# Mutating a nanobody against a Hyphomonadaceae cytochrome c-type biogenesis protein

The target is a cytochrome c-type biogenesis protein from Hyphomonadaceae, possibly a single domain of it.

Target sequence, numbered sequentially: MLRTLTLACTALSLTPIAHAEDATEAEITARIEYLSQSMHCPDTDNLPIAECDTSWGELTRTTIDALVRAGNSDADIIGYYQTRYGSEVVPEALAESIAE

Starting nanobody (VHH), also numbered sequentially: QVQLQESGGGLVQSGGSLRLSCAASRNIDSLNLMGWYRQAPGNQRELVASIYSFGYTEYVDSVKGRFTISRDIAENTVYLQMNSLNPEDTAVYYCKGTEDSLGRPDEYWGKGTQVTVSS

Predicted structure:
């Protein structure tokens, strides 16, 4: 009677968890892109802030970056711009989505 | 229009401290971003530290842990506390303020204050 101990040590190969700092930076970058694409450049035909080549657009992208890194939520940042500029910058649908 | 006036520069020995002040002619809450820049002879003007109206601060690596930017809204003043100074910190220091407005932000510069660090 041949007894083979098949070691069912298929160690579940665990992929290394991604470096936490890299994942956090990727999440921050994605949020900045989302916010910049979702809000508009004033005095345009709804051009996204991400594509706004004015001095205001450059300042605003830098400010969104800083607001995200300062720990503000997307809803707080959208609300900040909605309060200051209204529907010229924050589309009504977006403003309604954060009111909940 | 905003006028910015720097003060607090001077001569200090290596390892010493200075506190720069930037007084604004009106309420600094309307200045979305304020900062300190410096220019040594033969160099370009470079950012040192900045502070946003919501309190977030940024520093260049060469001053982190030694310099602190802060503001006093009641005094309409932004400060730069400079500790552990070394001769490489010798420069003219300029205050900058940026006021956000639709279309085009307004930028304001002070006239500068000399900081000289002797060895």
């Amino acid at each position: 009677m041949l007894r083979t101990l098949t070691l069912a040590c298929t160690a579940l190969s665990l992929t290394p968890i991604a470096h936490a700092e890299d994942a956090t930076e990727a999440e921050i970058t994605a949020r900045i892109e989302y916010l910049s694409q979702s809000m508009h450049c004033p005095d345009t035909d709804n051009l996204p802030i991400a594509e706004c080549d004015t001095s205001w657009g450059e300042l605003t992208r830098t400010t969104i970056d800083a607001l995200v890194r300062a720990g503000n939520s997307d809803a707080d940042i959208i609300g900040y711009y909605q309060t200051r500029y209204g529907s010229e910058v924050v589309p009504e649908a977006l403003a309604e989505s954060i009111a909940e | 229009q905003v006028q910015l006036q720097e003060s607090g520069g001077g001569l200090v020995q290596s390892g010493g401290s200075l506190r720069l002040s930037c007084a604004a002619s009106r309420n600094i809450d309307s200045l979305n971003l304020m900062g300190w820049y410096r220019q040594a002879p033969g160099n370009q003007r470079e950012l040192v530290a900045s502070i946003y109206s919501f309190g977030y601060t940024e520093y260049v690596d060469s001053v982190k842990g030694r310099f602190t930017i802060s503001r006093d809204i009641a005094e309409n003043t932004v400060y730069l506390q400079m500790n552990s100074l070394n001769p490489e910190d010798t420069a003219v220091y300029y205050c900058k303020g940026t006021e956000d407005s639709l279309g085009r932000p307004d930028e304001y510069w002070g006239k500068g204050t000399q900081v000289t660090v002797s060895s």

All structures here are computed, and whether a mutation strengthens, weakens or preserves binding is also a computed prediction, not a measurement.

## Trial 1: T98G + D100T

T98G + D100T scores far below the starting design, which stays the running best. Both positions lie in CDR3. In the parent, T98 packs against target L59, while D100 touches L59 too and hydrogen-bonds to target W56 and Y85. With the mutations, the model finds no dependable placement for the binder, so the new contacts can't be read. Glycine has no side chain to offer L59, which may be part of the problem.

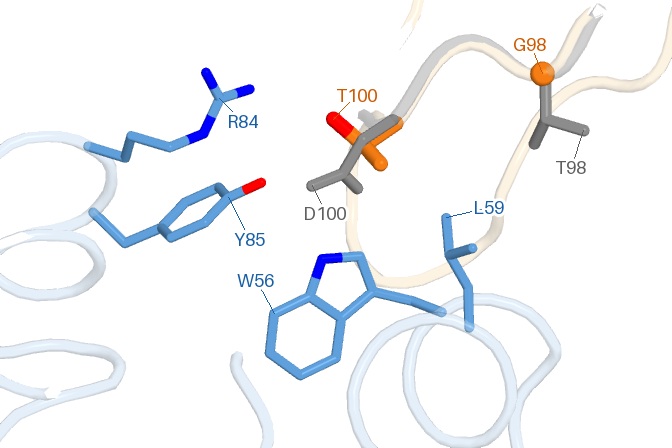
Close-up of T98G + D100T laid onto the earlier design's pose, with old side chains gray, new ones orange and target residues W56, L59, R84 and Y85 blue. Dashes in these pictures mark polar contacts in a single prediction; the discussion ignores those that don't recur across predictions.

## Trial 2: Y52F + Y56S + S101N + G103K

Y52F + Y56S + S101N + G103K also scores far below the running best, and none of it is kept. Y52 and Y56 sit in CDR2: the first packs on target T63 and A66, the second on A66, R69 and A70. S101 and G103, in CDR3, only graze W56. The variant has no reliable predicted interface. A likely contributor is Y56S, which swaps a broad aromatic ring for a small polar group, though the trial can't separate the four mutations.

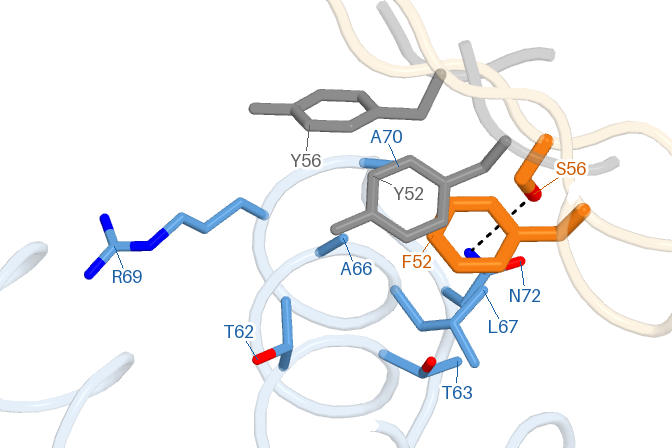
Close-up of Y52F + Y56S, with target residues T62, T63, A66, L67, R69, A70 and N72.

## Trial 3: D100I + S101Y + R104Y

The CDR3 set D100I + S101Y + R104Y scores far below the running best, so the starting design remains in place. D100 is the one with substantial contacts, its hydrogen bonds to W56 and Y85 and its packing on L59; S101 and R104 touch W56 only lightly. Once again the binder's position is too uncertain to interpret. Isoleucine's side chain can't hydrogen-bond, so losing those links to W56 and Y85 may matter here.

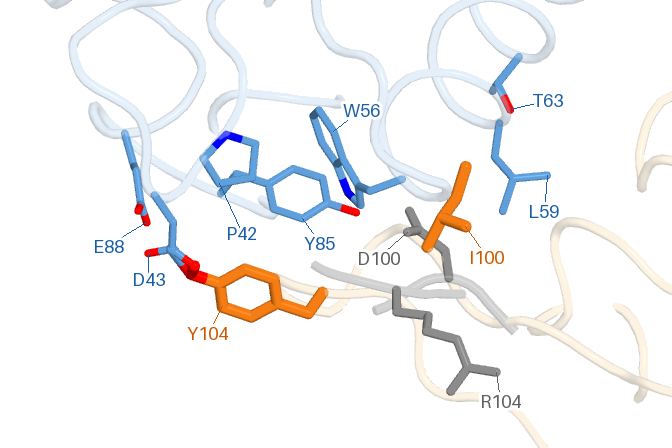
Close-up of D100I + R104Y, with target residues P42, D43, W56, L59, T63, Y85 and E88.

## Trial 4: Y52T + D100I + S101G + L102V

Y52T + D100I + S101G + L102V scores far below the running best and is dropped. The parent uses Y52 against T63 and A66, D100 against W56, L59 and Y85, and L102 against Y85, with S101 just reaching W56. No trustworthy set of contacts replaces these. Threonine and valine are smaller than the side chains they replace, so reduced packing is a plausible cause, but the blame can't be divided.

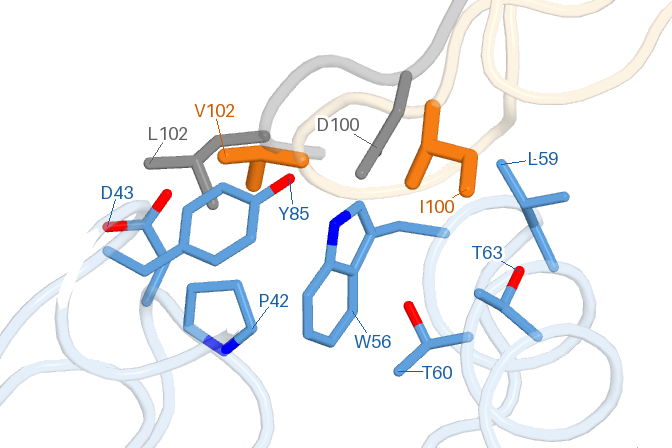
Close-up of D100I + L102V laid onto the earlier design's pose, with target residues P42, D43, W56, L59, T60, T63 and Y85.

## Trial 5: P105V + E107D

P105V + E107D scores far above the running best and replaces it, so both mutations carry forward. Both are in CDR3. V105 packs on S55, W56 and L59, just as P105 did, and position 107 has no steady target contact before or after. The differences appear nearby: the S101 backbone now hydrogen-bonds to W56 and L102 packs on E88, while D100 gives up its hydrogen bond to W56. In this new model D100 also forms a salt bridge with R84. Valine keeps an apolar surface on the target, but the unchanged contacts at 105 don't explain so large a gain.

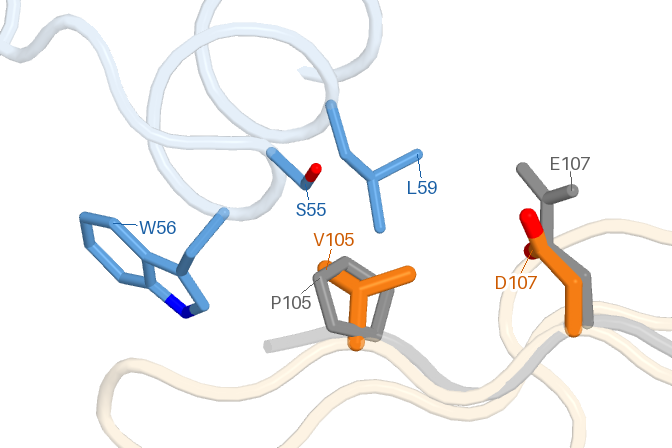
Close-up of P105V + E107D, with target residues S55, W56 and L59.

## Trial 6: L33I + T98H + D100H + G103F

L33I + T98H + D100H + G103F scores far below the running best, which is unchanged. L33, in CDR1, and T98 each brush L59, and G103 lightly touches P42 and W56. D100 does more, packing on L59, hydrogen-bonding to Y85 and pairing with the positive charge of R84. The variant's placement isn't dependable. Histidine can't supply the negative charge that D100 offers R84, which may contribute to the drop.

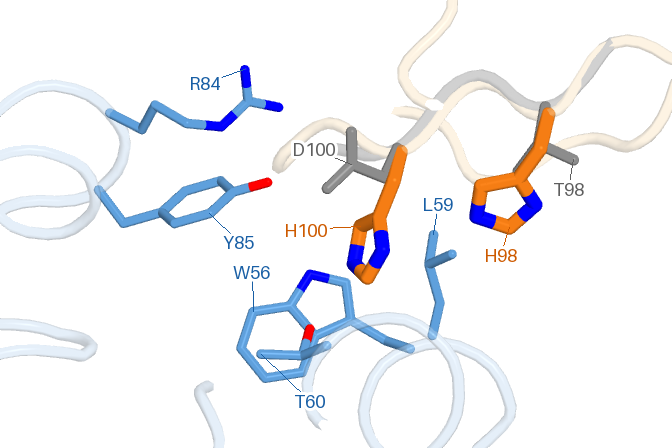
Close-up of T98H + D100H laid onto the earlier design's pose, with target residues W56, L59, T60, R84 and Y85.

## Trial 7: Y52F + F54L + S101Q

Y52F + F54L + S101Q scores far below the running best and goes no further. In CDR2, Y52 packs on T63 and A66, and F54 lies against T63, A66 and L67. In CDR3, the S101 backbone hydrogen-bonds to W56. None of these contacts can be confirmed in the variant. F54L keeps an apolar side chain but loses the aromatic ring, a possible weakness on this patch; the trial doesn't isolate it.

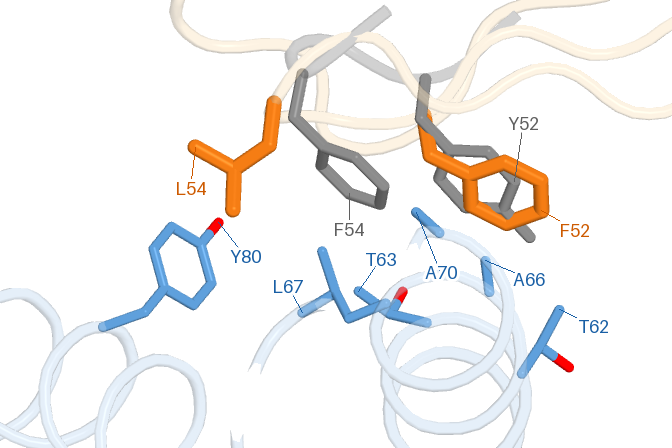
Close-up of Y52F + F54L, with target residues T62, T63, A66, L67, A70 and Y80.

## Trial 8: N32R + D100F

N32R + D100F scores far below the running best, and neither mutation is retained. N32, in CDR1, hydrogen-bonds to T63, and D100 contributes its salt bridge to R84, its hydrogen bond to Y85 and its packing on L59. The model gives no firm pose for the pair. One mutation adds positive charge and the other removes the negative charge facing R84, so poorer charge matching is a reasonable suspicion.

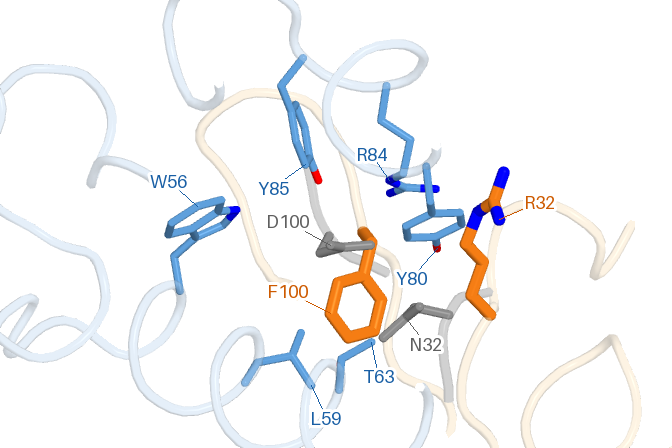
Close-up of N32R + D100F laid onto the earlier design's pose, with target residues W56, L59, T63, Y80, R84 and Y85.

## Trial 9: L33I + D100E + S101Y

L33I + D100E + S101Y scores level with the running best, so it isn't adopted. This time the interface is readable. I33 packs on L59, where L33 had only brushed it. E100 keeps the salt bridge with R84 and the hydrogen bond to Y85, and adds a hydrogen bond to W56 and packing on W56 and Y85. Y101 preserves the backbone hydrogen bond to W56, while Y52 loses its packing on T63. Glutamate retains aspartate's negative charge, which probably helps it fit here, yet the extra contacts bring no predicted gain.

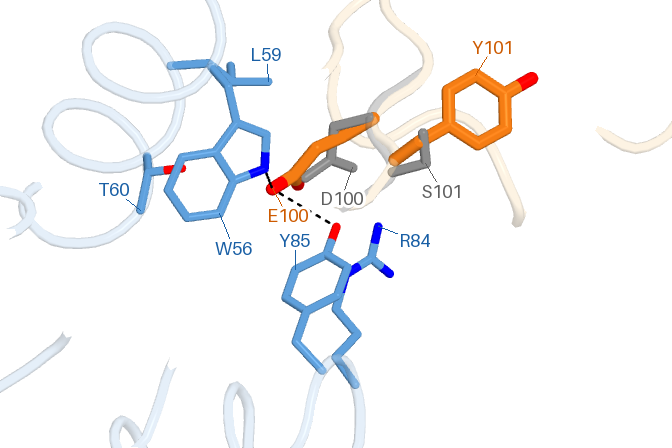
Close-up of D100E + S101Y, with target residues W56, L59, T60, R84 and Y85.

## Trial 10: Y52N + F54V + Y56W + L102S

Y52N + F54V + Y56W + L102S scores far below the running best, which holds its place. Three of the mutations are in CDR2, where Y52, F54 and Y56 together cover T63, A66, L67, R69 and A70. The fourth replaces L102, which packs on P42, Y85 and E88. The variant yields no dependable contacts. Asparagine, valine and serine are all smaller than the residues they replace, so lost packing is the likeliest general reason. Tryptophan at 56 is still large and aromatic, and its own effect stays hidden.

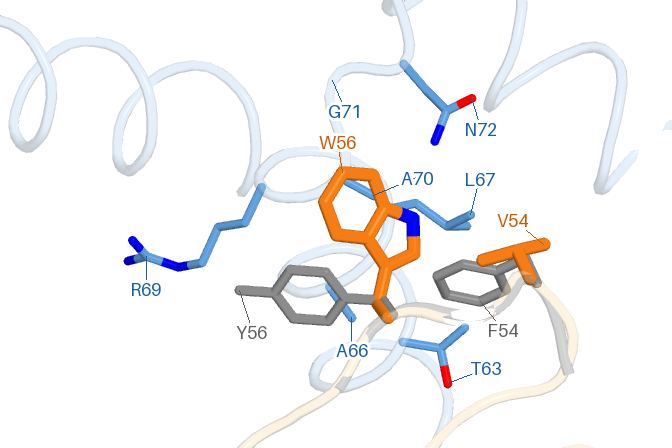
Close-up of F54V + Y56W laid onto the earlier design's pose, with target residues T63, A66, L67, R69, A70, G71 and N72.

## Trial 11: L33I + Y52Q + D100Y

L33I + Y52Q + D100Y scores far below the running best and is set aside. L33I was also present in trial 9, which held level, so it is the less likely culprit. Y52Q takes an aromatic ring away from T63 and A66, and D100Y removes the charge that pairs with R84. Either loss could hurt, but with no reliable pose to examine, the two can't be ranked.

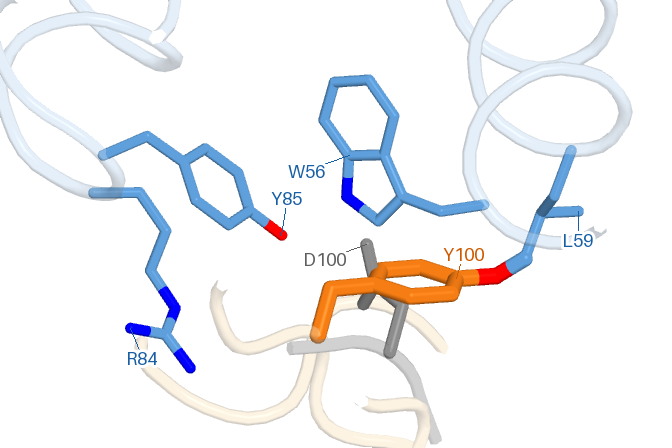
Close-up of D100Y, with target residues W56, L59, R84 and Y85.

## Trial 12: Y52F + R104L

Y52F + R104L scores level with the running best, so the parent stays. F52 packs on T63 and A66 as Y52 did and adds T62. L104 grazes W56, much like R104. Phenylalanine keeps the aromatic ring and drops only the hydroxyl, which seems to cost little on this patch. That makes Y52F an unlikely sole cause of the losses in trials 2 and 7.

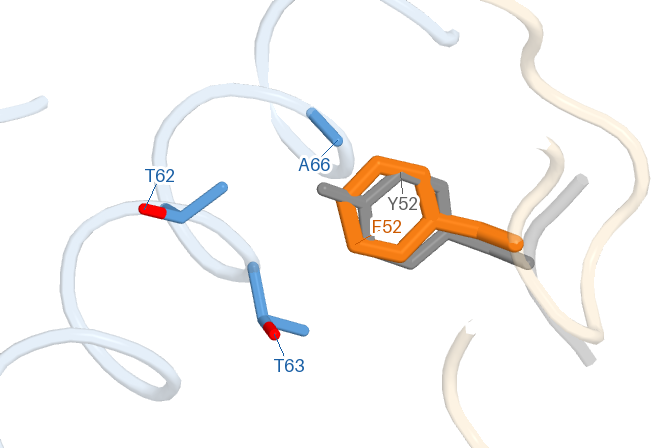
Close-up of Y52F, with target residues T62, T63 and A66.

## Trial 13: Y52F + D100E + G103L + D106T

Y52F + D100E + G103L + D106T scores above the running best, a plain gain, and all four mutations carry forward. F52 packs on T62 and A66. E100 keeps the salt bridge with R84 and the hydrogen bond to Y85, and now packs on W56 as well as L59. L103 packs on P42, W56 and Y85, where G103 had barely made contact; T106, like D106, has no steady contact. There are costs: F54 loses T63, L102 loses P42, the S101 backbone loses its hydrogen bond to W56, and E58 sits near the like charge of D65. The new apolar side chain at 103 is an attractive explanation, though the trial doesn't isolate it.

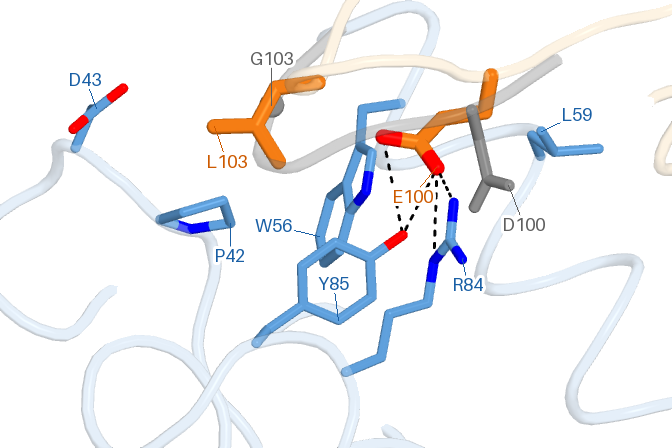
Close-up of D100E + G103L, with target residues P42, D43, W56, L59, R84 and Y85.

## Trial 14: Y56K + E58A

Y56K + E58A scores far below the running best, and both CDR2 mutations are discarded. Y56 packs on A66, R69 and A70, and E58 lies near D65, a pairing of like charges that alanine would remove. Any such relief doesn't rescue the variant, whose pose is unreliable. K56 gives up the aromatic ring and brings a positive charge towards R69, so repulsion there may be to blame.

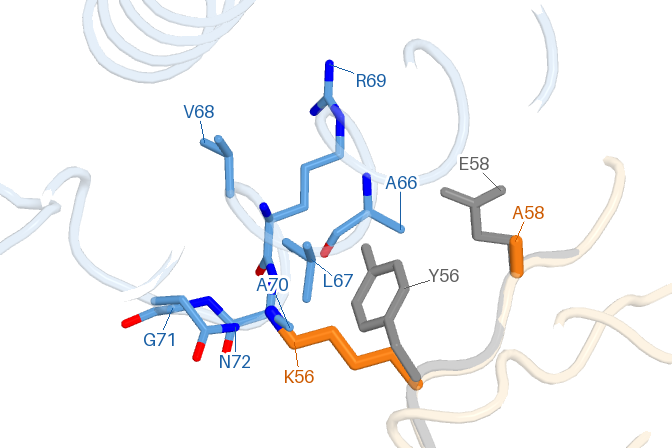
Close-up of Y56K + E58A laid onto the earlier design's pose, with target residues A66, L67, V68, R69, A70, G71 and N72.

## Trial 15: N32Q + E100L

N32Q + E100L scores level with the running best and isn't taken up. Q32 packs on L59, as N32 does. L100 keeps its packing on L59 but loses W56, the salt bridge with R84 and the hydrogen bond to Y85. Meanwhile F52 gains T63, and the L102 backbone gains a hydrogen bond to Y85. These gains may offset the losses. The result also tempers the earlier charge arguments: in this background, an acid at 100 doesn't appear indispensable.

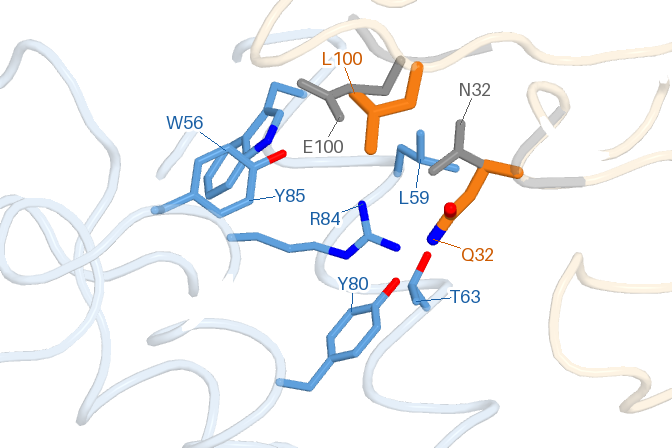
Close-up of N32Q + E100L, with target residues W56, L59, T63, Y80, R84 and Y85.

## Trial 16: N32I + F54L + Y56D + L103F

N32I + F54L + Y56D + L103F scores far below the running best, even though its contacts can be read. I32 only grazes L59, Y80 and R84. L54 moves from A66 and L67 to Y80. D56 packs on L67 and A70 and hydrogen-bonds to N72, but gives up A66 and R69. F103 keeps P42, W56 and Y85 and adds E88 and V89. Replacing aromatic rings at 54 and 56 may weaken the CDR2 patch, but the contact list alone doesn't account for so large a drop.

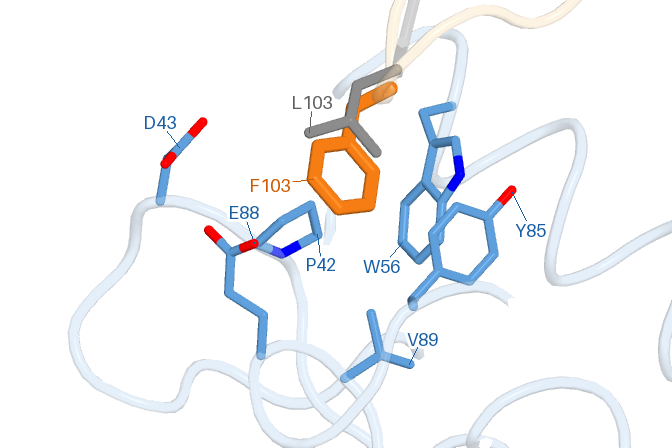
Close-up of L103F, with target residues P42, D43, W56, Y85, E88 and V89.

## Trial 17: F52W + Y56V + E100D + L103V

F52W + Y56V + E100D + L103V scores far below the running best, so nothing changes. The parent residues span both halves of the interface: F52 and Y56 on the T62–A70 helix face, E100 and L103 around W56 and Y85. The variant has no dependable pose. Valine is smaller than either tyrosine or leucine, so thinner packing at 56 and 103 is a fair guess, without ruling out F52W or E100D.

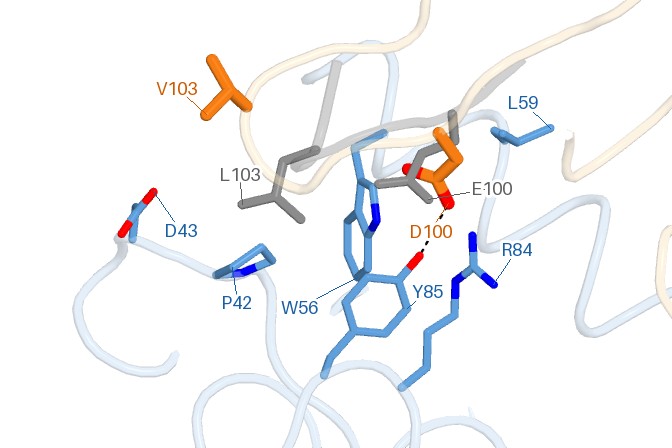
Close-up of E100D + L103V, with target residues P42, D43, W56, L59, R84 and Y85.

## Trial 18: F52D + E58R + T98I + L103G

F52D + E58R + T98I + L103G scores far below the running best, and the binder shifts on the target. R58 does form a salt bridge with D65 and packs on T62 and D65. I98 packs on S55, E58 and L59 of the target. Against that, D52 loses A66, G103 only skims R84 and Y85, and contacts from F54, Y56 and E100 shrink. Putting a charge at 52 and removing the side chain at 103 both cut apolar packing, which may outweigh the new salt bridge.

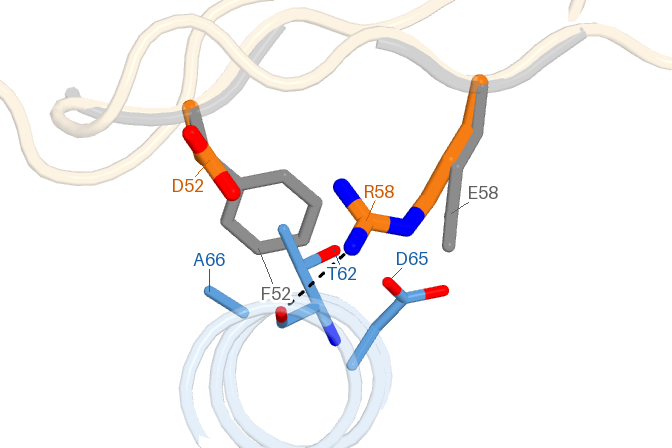
Close-up of F52D + E58R, with the old binder laid onto the new pose and target residues T62, D65 and A66.

## Trial 19: L31F + L33V + S101V

L31F + L33V + S101V scores above the running best, again a plain gain, and becomes the new one. F31 and V101 have no steady target contact, and V33 barely reaches L59. Elsewhere, F54 gains packing on A70 while E100 loses L59. These modest changes don't explain the improvement, and the three mutations can't be separated.

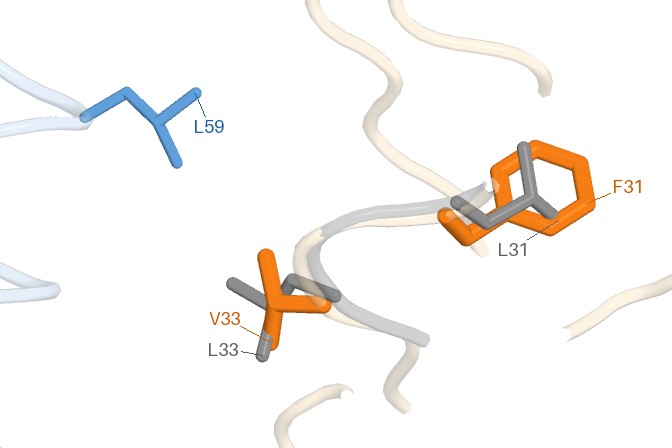
Close-up of L31F + L33V, with target residue L59.

## The final design

The design from trial 19 is the overall best, predicted to bind far better than the start. It carries L31F, L33V, Y52F, S101V, D100E, G103L, P105V, D106T and E107D.

Final sequence: QVQLQESGGGLVQSGGSLRLSCAASRNIDSFNVMGWYRQAPGNQRELVASIFSFGYTEYVDSVKGRFTISRDIAENTVYLQMNSLNPEDTAVYYCKGTEEVLLRVTDYWGKGTQVTVSS

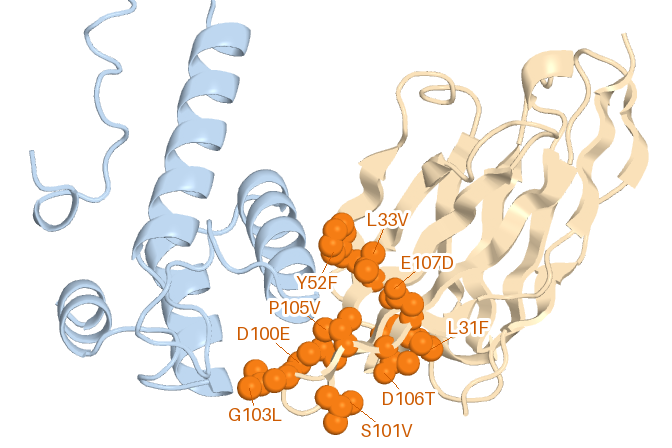
The whole final complex, with the target pale blue, the binder pale orange and the side chains that differ from the start shown as orange spheres.

## What this target wants from a binder

The predictions favor an aromatic CDR2 surface against the target's T62–A70 helix face. Phenylalanine suits position 52, and the original F54 and Y56 are best left alone: every combination that altered either scores far below its parent, although neither was tested by itself. At 52, the polar or charged replacements T, N, Q and D, and the larger W, appear only in losing combinations.

CDR3 covers W56, L59 and Y85. Leucine at 103 is favored there, and valine at 105 keeps an apolar contact with S55, W56 and L59. Glutamate at 100 can pair with R84, and most uncharged replacements fail in company, but the level result with E100L means the acid is helpful at most, not proven essential. T98 packs on L59, and its G, H and I replacements all sit in losing sets.

Some questions stay open. E58 lies near D65, yet neither removing nor reversing its charge helped in the combinations tried. The gains linked to positions 31, 33, 101, 106 and 107 have no clear contact-based explanation. The safest course is to preserve the CDR2 aromatics, avoid placing positive charge near R69 or R84, avoid shrinking the side chain at 103, and test promising mutations singly.